# Fitting a nanobody to the helix and strand of an L-PSP endoribonuclease

The site on endoribonuclease L-PSP from Pseudomonadota poses a mixed chemical problem. A helix offers a shallow nonpolar face of alanines and leucine, with charged residues around it and a short strand nearby. A binder has to cover the greasy part without stranding the polar groups beside it.

Target sequence: MFISGQVAMKENGEIEAGGIEAQTRKTMENLIAALALADCTLDDVAKVGVWLDDPRDFWTFNRVYASYFPNGGPARSTVRSQIMVDAKVEIDAVVYKPLG

Starting nanobody: QVQLQESGGGLVQAGGSLKLSCTASGLTFYENGSGWFRQIARKKREFVASIKPGDGSTNYLDSVKGRFIISRDDAKNTLYLQMNSLKPEDTAVYYCAALPRVVREGSLFIQLYWGQGTQVTVSS

Computed backbone of the complex, before any changes:
């Protein structure tokens, strides 16, 4: 299962106004909500793609991101790229949950 | 334009029941993932229940399992949450949410859609 790229979009459709820390948290919470609708959690994520608008945000982004994976996380590609909306970070996910 | 509208909230005594409804336009619950979230005051929005597109497989937050029942009426394009044995800790704003079907990998931007919320207050 593939989860389309998530950005720090608030429930009203506007992008979170804060810096990279606030936007990473909102993006991760949006990803978690999308996973939950598919009966999945972050533990089911096999790979993550990350697009950062500003490479100078990397270490702050990474500290916040890593807090969601206290036991280590999935494989991740992180690149610098302008995002198609006015957002500091975009995250997509590949999910694998075998049927028991 | 995707629009979700919740209804059915209100004040209820502990042990009571409420049934929430969510109507949708611009997408169908049969084809798209959907569910209910809630926001307890000063806390992050938390998952409550989901129902999968098509076959209607359900999943629940552990603390509501056995008390809450999610269901769907595909003819009315309406999502329901039957809440039984309500407790004061269930007091929250309840939100209907839908995730459009993912059609392609990569950087295609698809977001969750949310309703405006309906308040449920459970008095002790």
């Amino acid at each position: 299962m593939f989860i389309s790229g998530q950005v720090a979009m608030k429930e009203n459709g506007e992008i979170e106004a804060g810096g990279i820390e606030a936007q990473t948290r909102k993006t991760m919470e949006n990803l978690i909500a999308a996973l939950a609708l598919a009966d999945c959690t972050l533990d089911d994520v096999a790979k993550v793609g990350v697009w950062l608008d500003d490479p100078r945000d990397f270490w702050t982004f990474n500290r916040v991101y890593a807090s969601y994976f206290p036991n280590g996380g999935p494989a991740r590609s992180t690149v610098r790229s302008q995002i198609m909306v006015d957002a500091k970070v975009e995250i997509d996910a590949v999910v694998y949950k075998p049927l028991g | 334009q995707v629009q979700l509208q919740e209804s059915g909230g209100g004040l209820v005594q502990a042990g009571g029941s409420l049934k929430l409804s969510c109507t949708a336009s611009g997408l169908t619950f049969y084809e798209n993932g959907s569910g209910w979230f809630r926001q307890i005051a000063r806390k992050k929005r938390e998952f409550v229940a989901s129902i999968k597109p098509g076959d209607g497989s359900t999943n629940y937050l552990d603390s509501v399992k056995g008390r809450f029942i999610i269901s769907r009426d595909d003819a009315k394009n309406t999502l329901y949450l039957q809440m039984n044995s309500l407790k004061p800790e269930d007091t929250a704003v309840y939100y209907c949410a839908a995730l459009p079907r993912v059609v392609r990998e990569g950087s295609l931007f698809i977001q969750l859609y949310w309703g405006q919320g309906t308040q449920v207050t459970v008095s002790s």

All structures and binding outcomes here are computed, and none has been measured. Numbering runs sequentially along each chain, without an antibody scheme.

At the start, the binder's framework residues F37, F47 and W114, with L99 and L112 of CDR3, cover the target helix at A33, A34, A36 and L37. Binder R45 forms a salt bridge with target E11, and the CDR3 backbone hydrogen-bonds to target S4 and Q6. Mutations are always in the binder, and each design is built on and compared with the current lead.

## Design 1: I110A and Q111D

With I110A and Q111D in CDR3, predicted affinity is about unchanged. The pose shifts, and A110 touches target M1 and pairs its backbone with F2 and S4, where isoleucine bonded to S4 and Q6. D111 trades glutamine's contact with target M9 for a hydrogen bond to S4. Binder K52 gains a salt bridge to target D39 while S50 loses L37, so gains and losses may cancel.

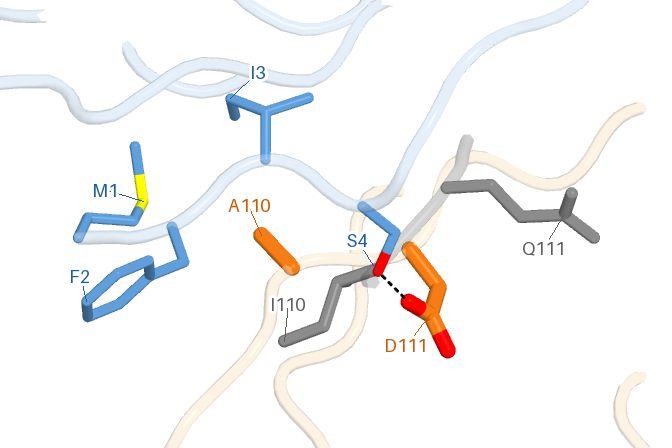
I110A and Q111D near target M1, F2, I3 and S4, with the old binder laid onto the new pose; old side chains are gray, new ones orange and target residues blue. Here and below, any dashes link polar atoms that lie close in one sampled model; the text goes by what most predictions agree on, which may be fewer bonds.

## Design 2: L99D and L112Y

The CDR3 pair L99D and L112Y is predicted to bind far worse. Binder L99 lies against target A34, and L112 against A33, A34 and L37, but the variant cannot be placed reliably. A carboxylate and a bulky phenol could each be a poor match for this nonpolar face.

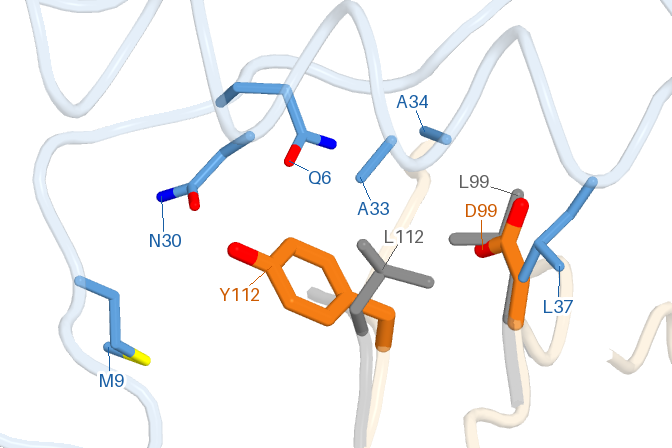
L99D and L112Y laid onto the earlier pose, near target N30, A33, A34 and L37.

## Design 3: F109L and Q111Y

Combining F109L and Q111Y in CDR3 leaves predicted binding about level. L109 gives up phenylalanine's contacts with target V7 and M9, while Y111 spreads over G5, V7, M9 and V85. The aromatic coverage seems simply to move along the loop, and binder L112 loses target L37.

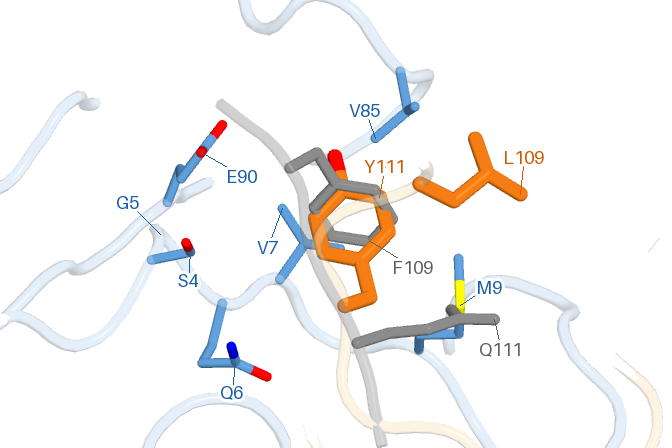
F109L and Q111Y beside target S4, G5, V7, M9 and V85.

## Design 4: L99V and L112F

Predicted affinity decreases sharply with L99V and L112F. No dependable pose emerges, although both replacements are hydrophobic. Valine is shorter and branches earlier than leucine, and phenylalanine is larger and flatter, so covering target A33, A34 and L37 probably takes the right shape too. Either mutation could be responsible.

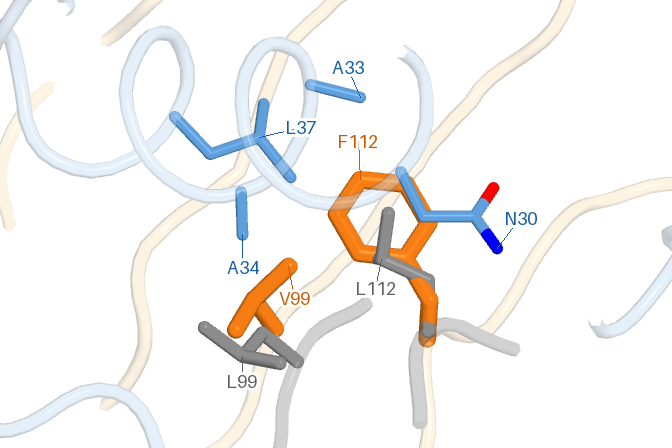
L99V and L112F with target N30, A33, A34 and L37.

## Design 5: G33N and Q111D

G33N in CDR1 together with Q111D is predicted to bind better, and becomes the current lead. Glycine only grazes target L37, whereas N33 rests against L37 and A38, plausibly extending coverage to the helix's end. D111 again exchanges target M9 for a hydrogen bond to S4. Binder Y95 reaches target E11 and L112 reaches N30, though I110 loses its bond to Q6. Q111D brought no net gain alongside I110A, which hints at a role for N33 without isolating it.

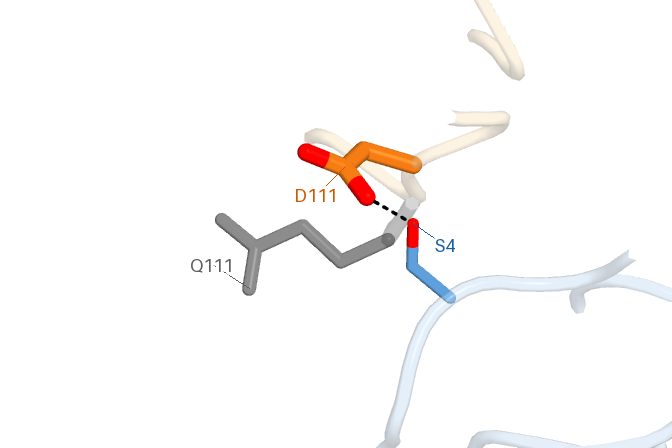
Q111D beside target S4, with the old binder laid onto the new pose.

## Design 6: V103R

V103R is computed to be roughly neutral. Neither valine nor arginine at this CDR3 position keeps hold of the target, so the added charge apparently finds no partner.

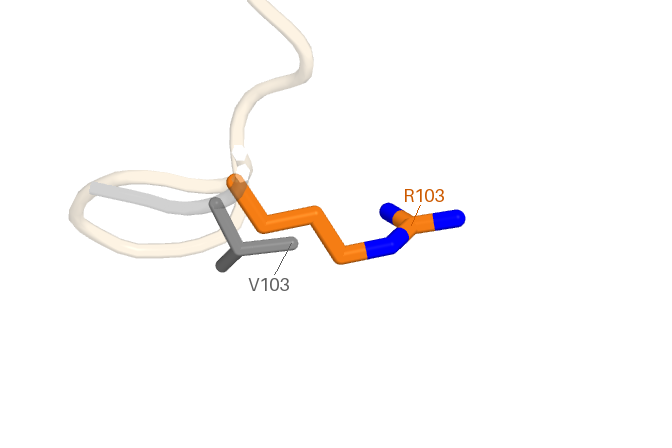
V103R, with no target residue close enough to be drawn.

## Design 7: G35R and L112W

G35R in CDR1 plus L112W is computed to be strongly unfavorable. In the current lead, binder G35 sits at the edge of contact with target L37, and L112 meets N30 and A34. The variant has no trustworthy pose, possibly because one or both large side chains hold the binder off the helix.

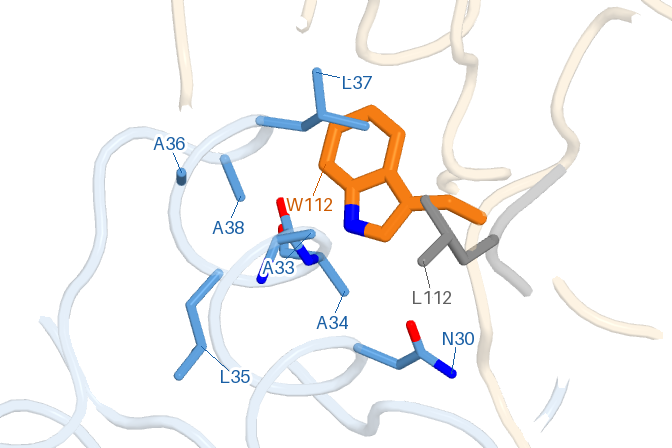
L112W laid onto the earlier pose, against the target helix including N30, A34 and L37.

## Design 8: S50D and L99G

With S50D in CDR2 and L99G, the nanobody is predicted to bind much worse. Both original residues contact target L37, and binder L99 also covers A34. The variant's placement is uncertain, but glycine would remove nonpolar surface, while aspartate would put negative charge near target L37 and the acidic D39.

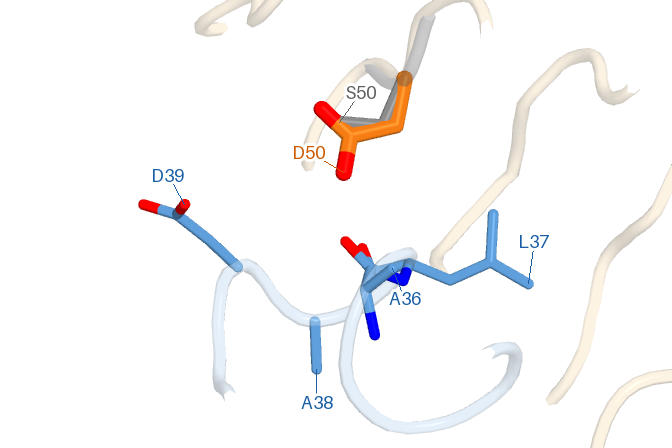
S50D laid onto the earlier pose, near target A36, L37, A38 and D39.

## Design 9: N33A and G35K

The CDR1 mutations N33A and G35K bring a large decrease in predicted affinity, with no reliable complex to inspect. Alanine may fall short of asparagine's contacts with target L37 and A38. Lysine, like the earlier arginine, would place a long charged chain where glycine lies close to L37.

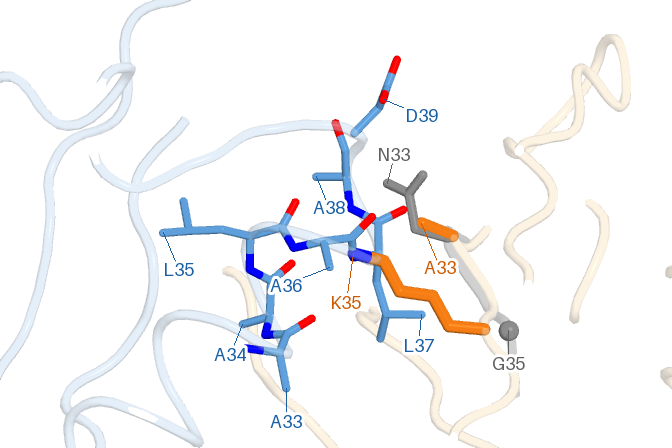
N33A and G35K laid onto the earlier pose, beside target residues A33 through D39.

## Design 10: L108E and F109V

Predicted affinity increases with L108E and F109V in CDR3, making this the current lead. Position 108 has no persistent contact before or after. V109 settles against target S4, which phenylalanine only brushed. Binder I110 gains a backbone hydrogen bond with target F2, and D111 switches its bond from S4 to Q6. Valine favors extended backbones and may help the loop lie along the target strand, though its effect cannot be separated from that of E108.

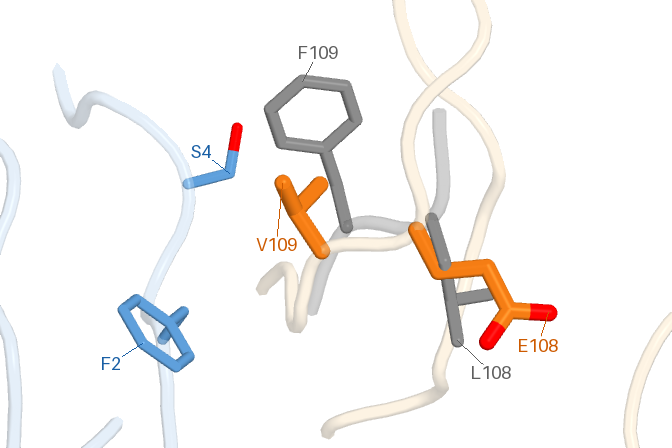
L108E and F109V near target F2 and S4.

## Design 11: I110V

On its own, I110V is predicted to bind better, and it is carried into the current lead. The backbone hydrogen bonds to target F2 and S4 remain, while the side chain goes from touching M1 and F2 to touching M1 and I3. Binder V109 now contacts F2 as well. Losing one carbon while keeping the beta branch seems to let the two chains fit more snugly.

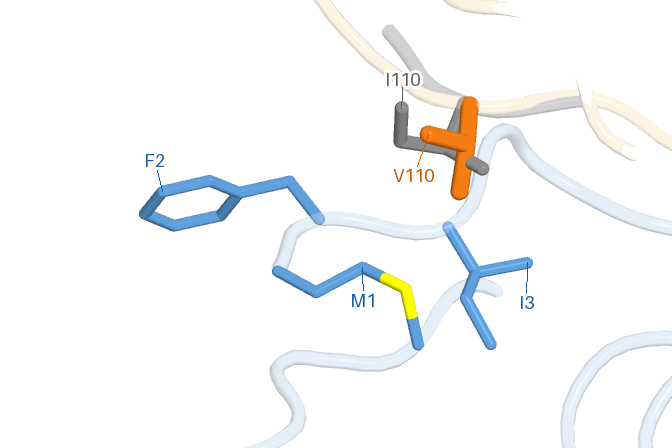
I110V against target M1, F2 and I3.

## Design 12: K52R

K52R in CDR2 makes little difference to predicted affinity. Lysine forms a salt bridge with target D39, whereas arginine hydrogen-bonds to the backbone of A38. One polar interaction appears to substitute for another, and the current lead keeps lysine.

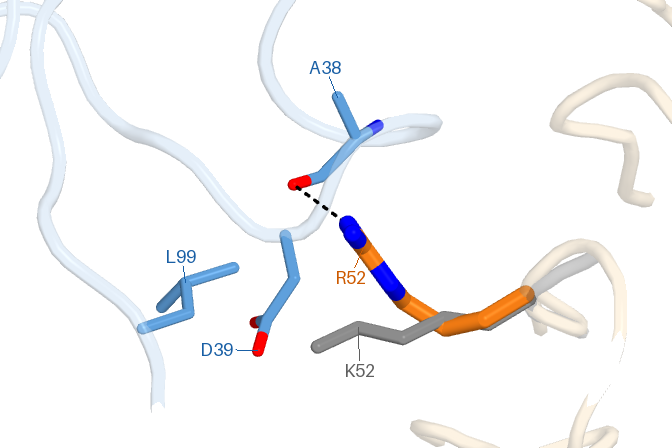
K52R near target A38, D39 and L99.

## Design 13: G35P

G35P alone is computed to be highly unfavorable, and yields no credible pose. Glycine makes only marginal contact with target L37, so lost contact hardly explains this. Proline adds bulk, restricts the backbone and removes an amide hydrogen. Together with the arginine and lysine designs, this suggests a position with little room or tolerance for distortion.

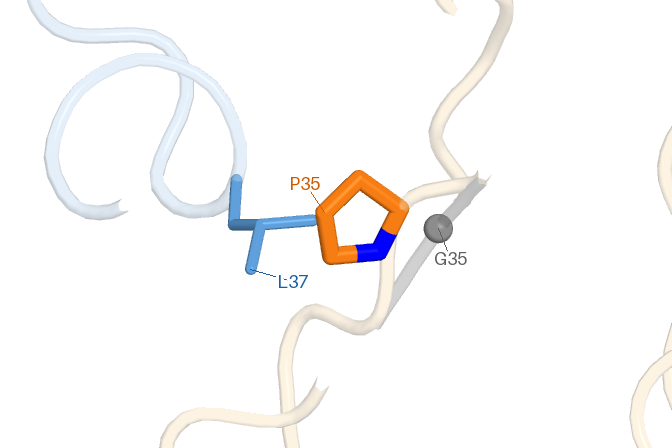
G35P laid onto the earlier pose, next to target L37.

## Design 14: E108R and V109S

A design carrying E108R and V109S is predicted to bind far worse. R108 reaches target W51 and E90, where glutamate only skimmed F2. S109 retains just faint contacts in place of valine's fit against F2 and S4. Binder V110 loses target M1 and its backbone bond with F2, so the loop appears to be drawn away from the strand.

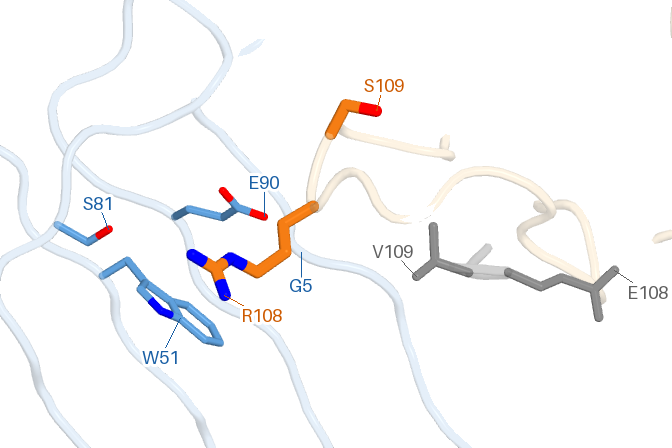
E108R and V109S near target G5, W51, S81 and E90, with the old binder laid onto the new pose.

## Design 15: S50L and V109P

Predicted affinity decreases steeply for S50L with V109P. Serine lightly touches target A36 and L37, but leucine lies against charged D39, a poor chemical match. P109 leaves target F2 and S4 for V7 and V85. Binder N33, A97 and V110 lose A38, L37 and M1 respectively, suggesting that both helix and strand contacts are disturbed.

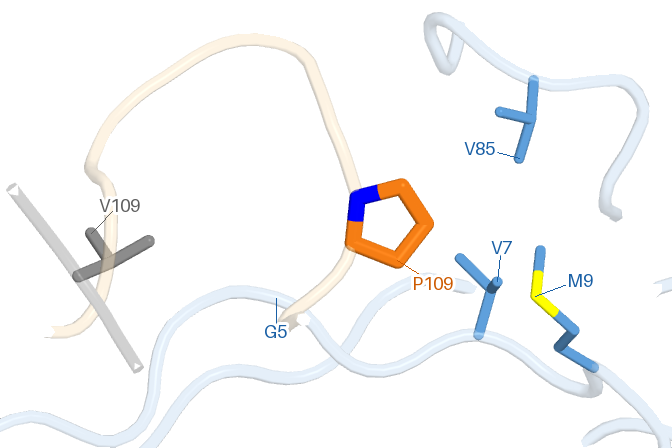
V109P near target G5, V7, M9 and V85, with the old binder laid onto the new pose.

## Design 16: N33W and S34V

N33W and S34V in CDR1 are computed to be unfavorable. W33 keeps target L37 and A38 and adds M1, while position 34 stays only marginally in touch with L37. Binder A97 loses L37, so the added bulk may disturb the seating, but the contacts do not clearly explain the decline.

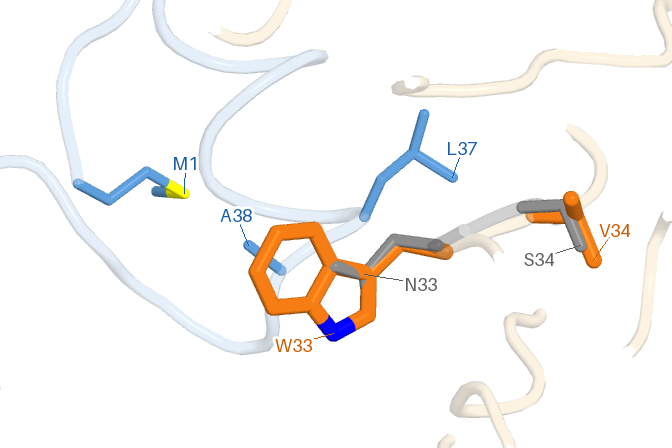
N33W and S34V with target M1, L37 and A38.

## Design 17: G35A and V110R

With G35A and V110R, predicted affinity decreases. A35 makes fuller contact with target L37 than glycine does, but binder N33 loses A38 and F47 loses A36, so even a methyl may nudge the helix. R110 retains target M1 and the backbone pairing but gives up I3, and binder D111 switches from Q6 back to S4. Either mutation could account for the cost.

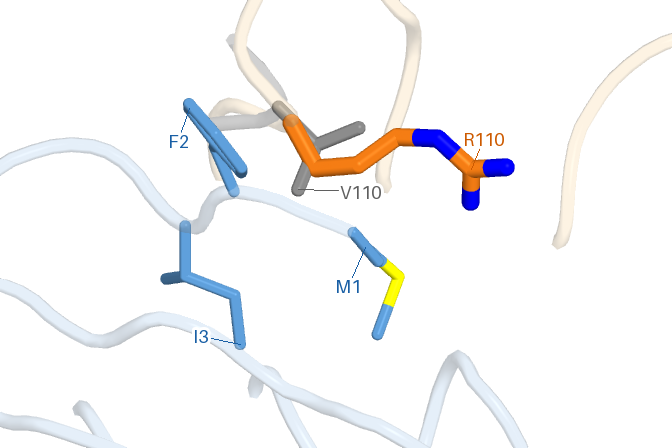
V110R beside target M1, F2 and I3.

## Design 18: S57R

S57R in CDR2 is predicted to bind about as well as the current lead, which stays in place. Neither side chain has a lasting target contact. Binder K52 loses its salt bridge to target D39 and A97 loses L37, suggesting that neither contact is decisive here.

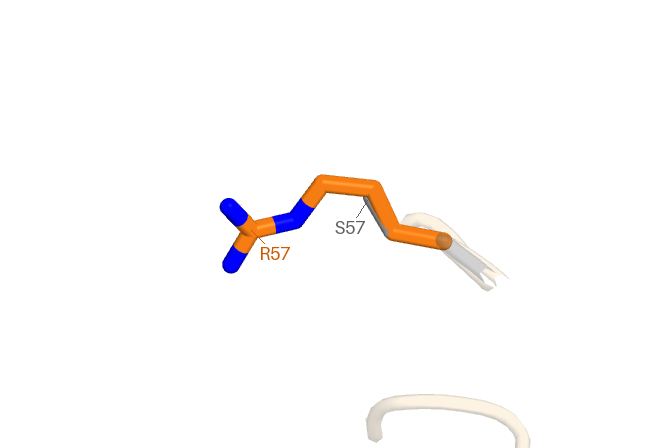
S57R, with no target residue near enough to show.

## What this target wants from a binder

The best design overall is design 11, which carries G33N, L108E, F109V, I110V and Q111D. It has a confidently modelled interface and is predicted to bind far better than the starting nanobody.

Final sequence: QVQLQESGGGLVQAGGSLKLSCTASGLTFYENNSGWFRQIARKKREFVASIKPGDGSTNYLDSVKGRFIISRDDAKNTLYLQMNSLKPEDTAVYYCAALPRVVREGSEVVDLYWGQGTQVTVSS

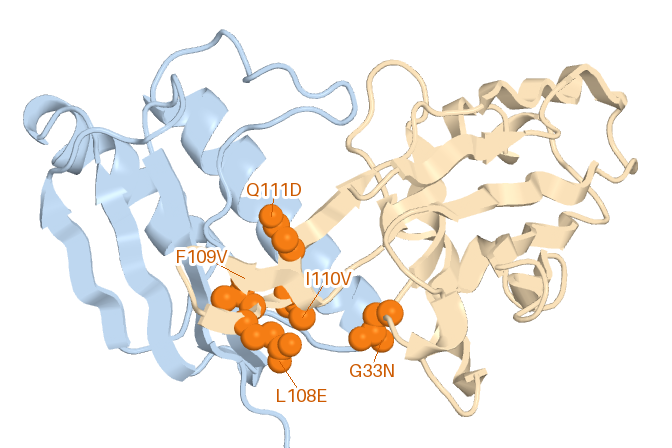
The final complex, with the target pale blue, the binder pale orange and side chains that differ from the start as orange spheres.

On the target helix, the predictions favor closely fitted, mostly nonpolar coverage of A33, A34, A36 and L37. Binder F37, F47, A97, L99 and W114 supply it, with L112 against target N30 and a medium-sized N33 at L37 and A38. Keep G35 and S50 small, and retain the leucines at 99 and 112. Every design that alters one of these four fares worse, although only G35P is tested alone.

Along the target strand, the predictions favor compact, beta-branched side chains at binder positions 109 and 110, with backbone pairing to F2 and S4 and a short hydrogen-bond acceptor, D111, reaching Q6. Serine or proline at 109 and arginine at 108 or 110 appear only in unfavorable pairs.

Charge fits best around the edges, where binder R45 meets target E11 and K52 meets D39, though the latter bridge looks replaceable. Arginine at the noncontacting positions 57 and 103 brings no predicted gain. Above all, the predictions argue against crowding the helix face with bulk or charge and against pulling CDR3 off the strand.